# Changing an antibody Fv against a YdbC family protein

The target is a YdbC family protein from *Ileibacterium valens*: MREFNYKVIKDLGVISESGDCVKKVCLISFNDRNPKIDIRSWKGDQMCKGILLSHEEAAVLRDILQSLEL

The starting Fv, numbered sequentially along each chain: VH: QVQLVQSGAEVKKPGSSVKVSCKASGGTIRGYLVGWVRQAPGQGLEWVGSVLPIYDVINYARKFQGRVTITADKSSNIAYMELTSLRFEDTAVYYCARRKLKDDDDDDDESSAGNTVWGQGTTVTVSS VL: QSALTQPPSASGSPGQSVTISCTGTYNDKVNLNAVSWYQQHAGKVPKLMIFEVSKRPSGVPDRFSGSKSGNTASLTVSGLQAEDEADYYCSSPYGNPITQVFGGGTKLTVL

The two are predicted to dock like this:
Amino acid sequence: MREFNYKVIKDLGVISESGDCVKKVCLISFNDRNPKIDIRSWKGDQMCKGILLSHEEAAVLRDILQSLEL
Amino acid sequence: QVQLVQSGAEVKKPGSSVKVSCKASGGTIRGYLVGWVRQAPGQGLEWVGSVLPIYDVINYARKFQGRVTITADKSSNIAYMELTSLRFEDTAVYYCARRKLKDDDDDDDESSAGNTVWGQGTTVTVSS
Amino acid sequence: QSALTQPPSASGSPGQSVTISCTGTYNDKVNLNAVSWYQQHAGKVPKLMIFEVSKRPSGVPDRFSGSKSGNTASLTVSGLQAEDEADYYCSSPYGNPITQVFGGGTKLTVL
Repeated sequence: MREFNYKVIKDLGVISESGDCVKKVCLISFNDRNPKIDIRSWKGDQMCKGILLSHEEAAVLRDILQSLEL
Repeated sequence: QVQLVQSGAEVKKPGSSVKVSCKASGGTIRGYLVGWVRQAPGQGLEWVGSVLPIYDVINYARKFQGRVTITADKSSNIAYMELTSLRFEDTAVYYCARRKLKDDDDDDDESSAGNTVWGQGTTVTVSS
Repeated sequence: QSALTQPPSASGSPGQSVTISCTGTYNDKVNLNAVSWYQQHAGKVPKLMIFEVSKRPSGVPDRFSGSKSGNTASLTVSGLQAEDEADYYCSSPYGNPITQVFGGGTKLTVL
């Protein structure tokens, strides 16, 4: 991996907190590219496991989740 | 092809506010960065702020923080810039511009070209 | 003071090449890999000539070229013509991709 950097453009909200981990939805730009929706666990400022979604992917995920009785 | 059409020239007194509109036709502002750039007489280009309408994410130049509000209405395809507490030095031509941010891996299509489209400019004159 | 520094003026004779520089002052925030160059004739709106350092939009003559070395981006105008007389601005993101900063501009004179 060459250069890796990220910039949190906007904190969209907390999904849950458990111990020292926080699951958040953020808008993040990786390597100064077009920002995308990031769903990820964080320990303080440290990125843990997560998934990066385009706008279109997030819209599809929204529709999938809405079809469930949660 | 996309056009950006801005609202007309305005003459304002110090201390008042101005709201400039920027309407896209032949294309959309959704999925693009819409920036506001001004140019005082005889001066260079100065970035005021930008909005990414799809996520309603907005940033302002530090110089304007607290006096500028930038918004976008994706359904009407119009972006707005409002500047308050006007001063004589705010006299300038205010441009909107639409720009595509680089997506994942790049180069794929020069066609997307990162084309920047500029509005025609809106002259704002602040005088007593 | 702008985070991007340009010479205030440049000049050349028809047929020559002229290079205009754009140097970043605080590198950690300026992204020189995303530099754009704009041409502005007197009384006109700016026109994009180069983006992403060296890419040319459709309709821009290939005598306009861009490059980058270290902390400096450059616009080169070869085969200089009278209509190239204009102000030229470099621009890049500053801190993150939804921001922007402009250089102070360079007035190019064709002698």

All structures and effects on binding described here are computed predictions, not measurements.

## Step 1: VH L101S and K102P

After VH L101S and K102P, does the Fv bind more or less avidly?

Result: Less avidly, the prediction suggests. VH L101 rests on target N34, while VH K102 lies against target R33 and forms a backbone-to-backbone hydrogen bond with N34. The variant has no reliable pose. Proline may disturb that backbone pairing, but the two changes cannot be separated. The starting design remains the template, the best so far, on which the next step builds.

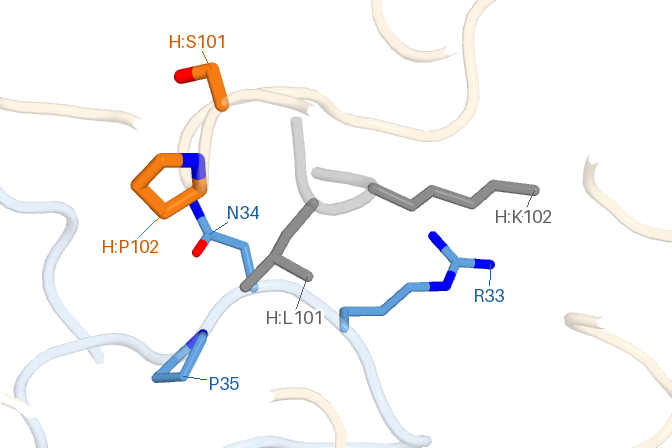
VH L101S and K102P laid onto the earlier pose, with old side chains gray, new ones orange, and target R33, N34 and P35 blue. The close-ups each come from a single predicted structure, whose polar contacts are dashed; some don't hold up in repeat predictions, and the text doesn't count them.

## Step 2: VH L52Y

In short, what is the expected effect of VH L52Y?

Result: It is expected to enhance binding. Leucine in this CDR-H2 position touches only target P35. Tyrosine keeps that contact and also packs against and hydrogen-bonds to target N34, probably thanks to its longer reach and hydroxyl. Hydrogen bonds also appear from VH Y55 to the target P35 backbone and from the VH D56 backbone to target K10, while one between VH D103 and target R33 goes. This becomes the template.

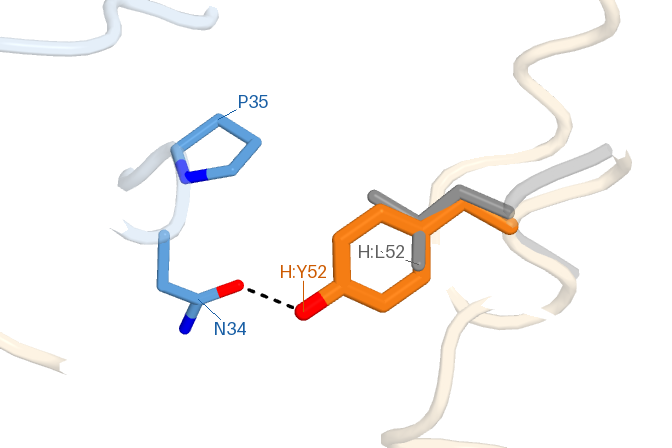
VH L52Y beside target N34 and P35.

## Step 3: VH Y55I

Can we make VH Y55I without worrying about losing binding?

Result: No, predicted binding drops sharply. This CDR-H2 tyrosine covers target L27 and I37 in the strands and H55 in a helix, and hydrogen-bonds to the target P35 backbone. With isoleucine, the Fv cannot be placed with confidence. A shorter, branched side chain presumably cannot span this largely hydrophobic patch as an aromatic ring does.

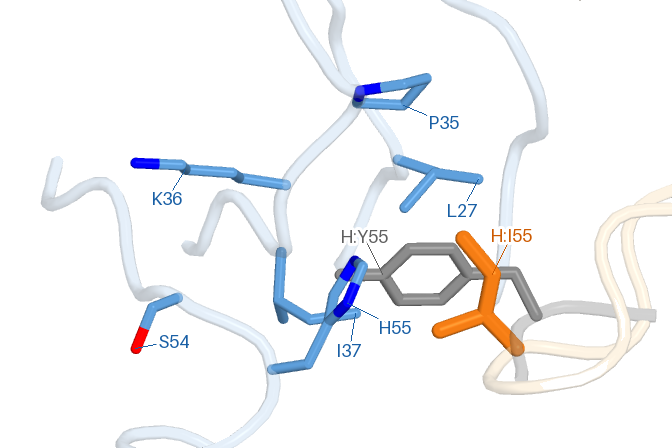
VH Y55I with target L27, P35, I37 and H55.

## Step 4: VH V57I

VH V57I: keep or toss?

Result: Toss; modelled binding worsens. Valine in CDR-H2 sits against target I9 and K10, whereas isoleucine meets I9 and L27, and VH Y55 loses its hydrogen bond to target P35. The extra carbon may crowd the patch that VH Y55 occupies.

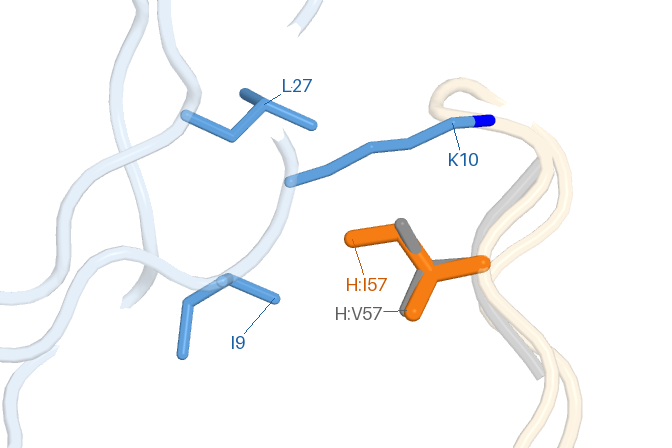
VH V57I near target I9, K10 and L27.

## Step 5: VH L101P and D104P

Do VH L101P and D104P reduce the Fv's hold on the target?

Result: Yes, the predicted hold is greatly reduced. In the template's CDR-H3, VH L101 contacts target N34 and VH D104 forms a salt bridge with target R33. No dependable pose emerges for the variant. Two prolines could distort the loop, and one also removes the charge that the bridge needs.

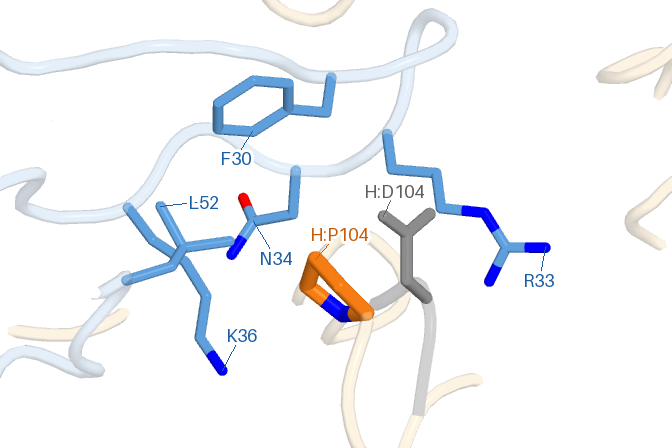
VH D104P with target F30, R33, N34 and K36.

## Step 6: VH V57R and K102E

With VH V57R and K102E, is binding more or less avid?

Result: Far less avid, by prediction. VH V57 packs against target I9 and K10, and VH K102 against target R33; the new residues' contacts are too uncertain to read. Glutamate near R33 looks attractive on charge alone, but a bulky, positive arginine near target K10 may fit badly. Either change could be responsible.

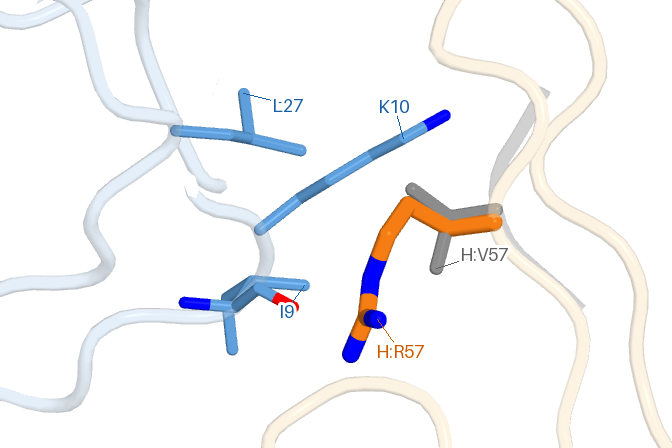
VH V57R laid onto the earlier pose, beside target I9, K10 and L27.

## Step 7: VH Y55V and D103V

What should we expect from VH Y55V and D103V?

Result: They are expected to diminish binding greatly. The pair removes the ring lying on target L27, I37 and H55, along with an aspartate that hydrogen-bonds to target N34, and leaves no trustworthy pose. Step 3 suggests that losing the ring could be enough, although the aspartate may matter too.

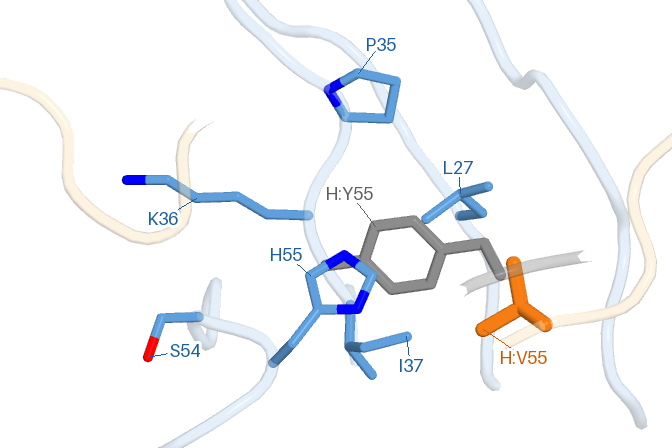
VH Y55V with target L27, P35, I37 and H55.

## Step 8: VL A34L and N96G

Can we introduce VL A34L and N96G without giving up binding?

Result: Yes, binding is predicted to improve. VL A34 in CDR-L1 has no lasting contact, but leucine reaches target D32. In CDR-L3, glycine trades asparagine's packing on target I9 for a backbone hydrogen bond to D32. VL P93 now also meets D32, and VL P97 gains target I9 and P35, while VH V57 leaves target K10. Added reach and a more flexible backbone plausibly settle VL around this target loop. Both changes enter the template.

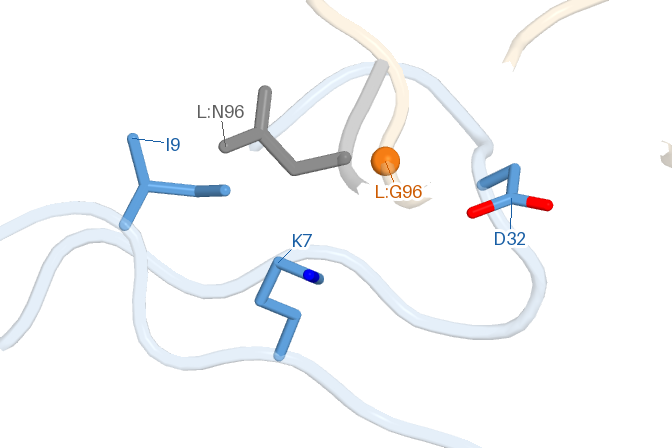
VL N96G with target K7, I9 and D32.

## Step 9: VH K102W and VL G96Y

VH K102W with VL G96Y: keep or toss?

Result: Toss; computed binding worsens. Tryptophan only grazes target N34 and H55, giving up lysine's packing on target R33 and its backbone bond with N34. The new tyrosine touches target I9 but lacks glycine's bond to D32. The pose shifts, and although VH Y55 gains contacts with target L12 and H55, both VH Y52 and Y55 lose hydrogen bonds to the target loop. The added bulk may push the Fv out of register.

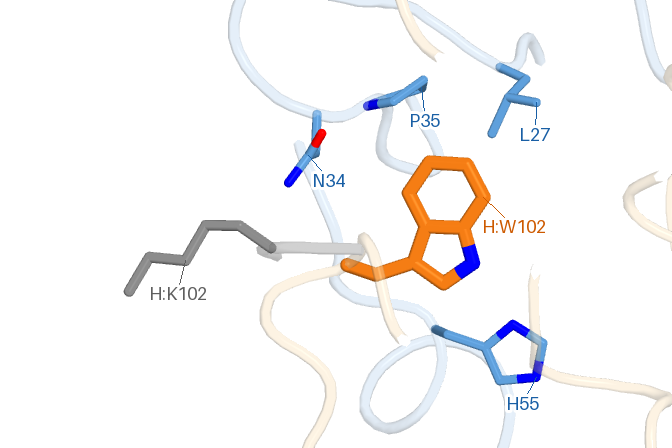
VH K102W near target L27, N34, P35 and H55, with the old binder laid onto the new pose.

## Step 10: VH Y55P and L101F

Do VH Y55P and L101F loosen the hold on the target?

Result: Yes, the modelled hold is much weaker. Proline touches target K10, L12 and L27 but loses I37, H55 and both of tyrosine's hydrogen bonds. Phenylalanine fails to keep leucine's contact with target N34. In the shifted pose VH Y52 finds new contacts, but VH K102 lets go of target R33 and N34, so both CDR-H2 and CDR-H3 appear disturbed.

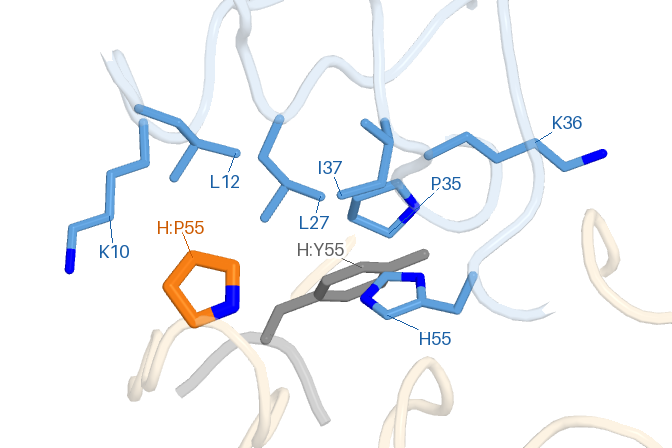
VH Y55P with target K10, L12, L27, I37 and H55.

## Step 11: VL I98K

After VL I98K, does the Fv bind more or less avidly?

Result: Much less avidly, according to the prediction. VL I98 in CDR-L3 only brushes target P35, yet the lysine variant has no convincing pose. The contacts do not explain so large a loss; perhaps isoleucine supports the shape of its own loop.

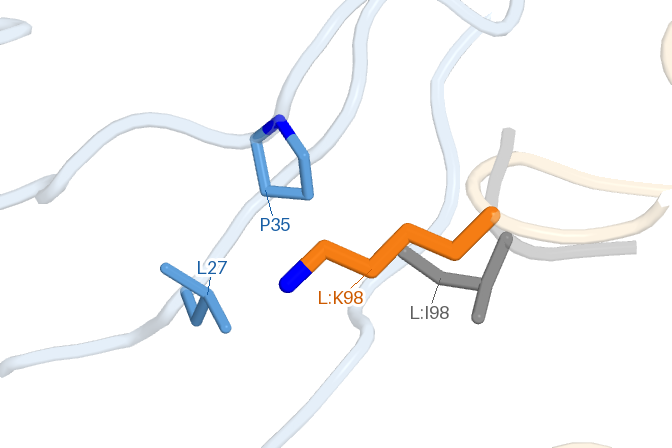
VL I98K near target L27 and P35.

## Step 12: VL N31S and L34I

Briefly, what effect should VL N31S and L34I have?

Result: They are expected to leave binding about the same. Serine preserves the hydrogen bond to target D32, and isoleucine still packs there while also reaching target R33. CDR-H3 gains contacts with target F30, N31 and K36 but loses some packing on R33 and N34, and VH Y55 loses its bond to target P35. The trades seem to cancel, and the template stays as it is.

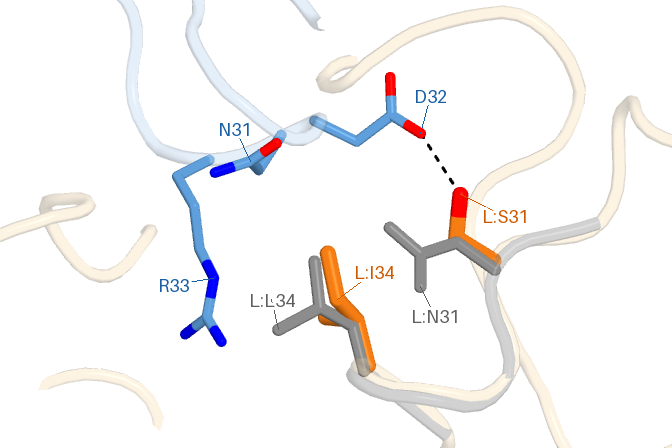
VL N31S and L34I beside target N31, D32 and R33.

## Step 13: VH Y55W and VL N33A

Can we make VH Y55W and VL N33A without losing binding?

Result: Yes, predicted binding improves. Tryptophan retains the packing on target L27, I37 and H55 and the backbone bond to K10, and packs against target P35 where tyrosine hydrogen-bonds. VH D103 stops packing on target N34, and VL P97 on P35. VL position 33 makes no steady contact before or after, so the broader ring is a plausible explanation, though neither change is tested alone. Both join the template.

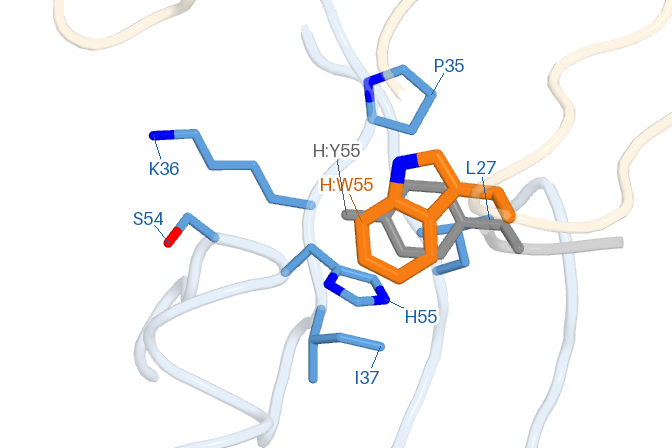
VH Y55W with target L27, P35, I37 and H55.

## Step 14: VH D104K and VL P93N

VH D104K with VL P93N: keep or toss?

Result: Toss; binding is predicted to worsen. VH D104 lies against target R33, whereas lysine finds no steady partner, possibly because like charges repel. VL P93 packs against target D32, which asparagine scarcely reaches. Also lost are VH K102's packing on R33, the salt bridge from VH D105 to target K36, and VL G96's bond to D32.

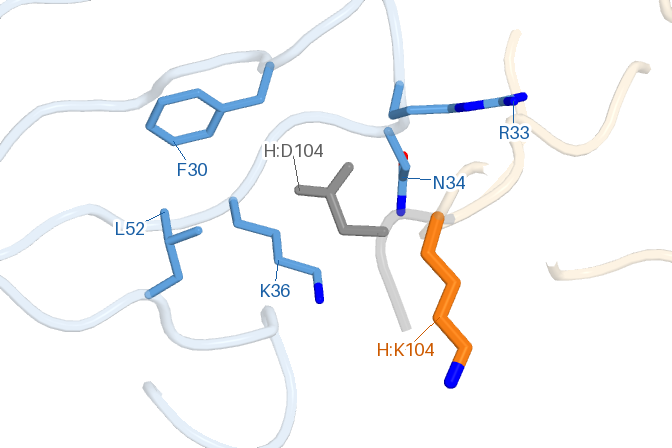
VH D104K with target F30, R33, N34 and K36.

## Step 15: VH T116V and VL P93N

Do VH T116V and VL P93N reduce how well the Fv holds on?

Result: Yes, the computed hold is reduced. Neither residue at VH position 116 steadily touches the target. Asparagine at VL 93 packs against target D32 as proline does, but VL G96 again loses its bond to D32, and VH Y52 stops packing on target N34. That repeated loss suggests proline helps position the CDR-L3 backbone, although VL P93N is never tested alone.

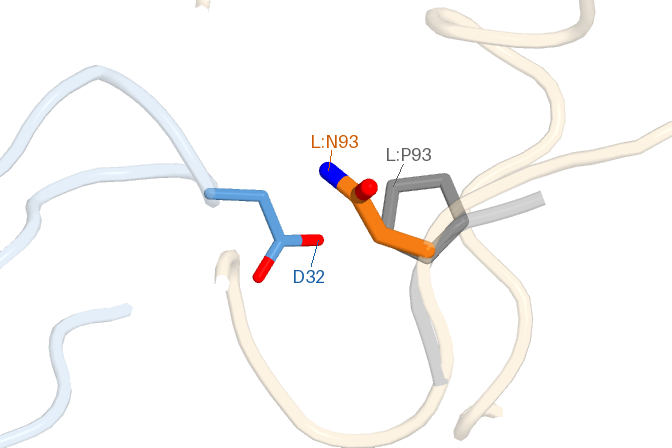
VL P93N beside target D32.

## The resulting design

The best design is the template from step 13, carrying VH L52Y and Y55W with VL N33A, A34L and N96G. It is predicted to bind far better than the start, with moderate confidence in the modelled interface.

Its sequence: VH: QVQLVQSGAEVKKPGSSVKVSCKASGGTIRGYLVGWVRQAPGQGLEWVGSVYPIWDVINYARKFQGRVTITADKSSNIAYMELTSLRFEDTAVYYCARRKLKDDDDDDDESSAGNTVWGQGTTVTVSS VL: QSALTQPPSASGSPGQSVTISCTGTYNDKVNLALVSWYQQHAGKVPKLMIFEVSKRPSGVPDRFSGSKSGNTASLTVSGLQAEDEADYYCSSPYGGPITQVFGGGTKLTVL

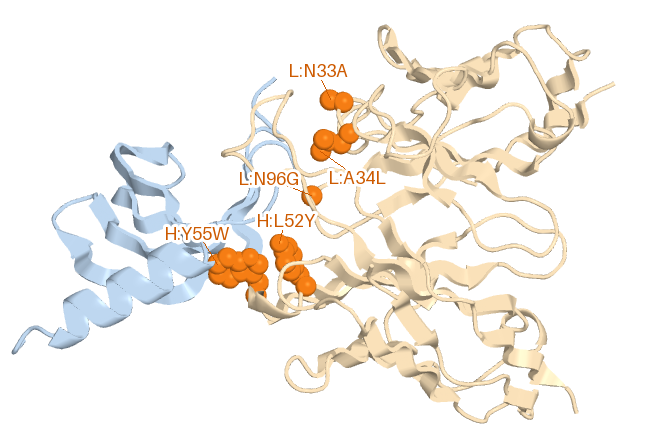
The whole final complex, with the target pale blue, the Fv pale orange, and side chains that differ from the start as orange spheres.

## What does this target want from a binder?

The predictions favor aromatic residues in CDR-H2: a broad ring at VH 55 over target L27, P35, I37 and H55, and tyrosine at VH 52 to pack and hydrogen-bond at target N34. At VH 57, beside target I9, valine fares better than isoleucine.

Around target D32, they favor a close fit from VL: a small hydrogen-bonding side chain at 31, leucine or isoleucine at 34, proline at 93 and glycine at 96. In CDR-H3, the favored design keeps VH L101 and the VH K102 backbone against target N34, with aspartates at VH 103 to 105 facing target R33 and K36.

They argue against losing the ring at VH 55 or placing lysine at VL 98. Less certainly, since these come only in paired changes, they also disfavor new prolines in CDR-H3, positive charge at VH 57 or 104, and bulky rings at VH 101, VH 102 or VL 96.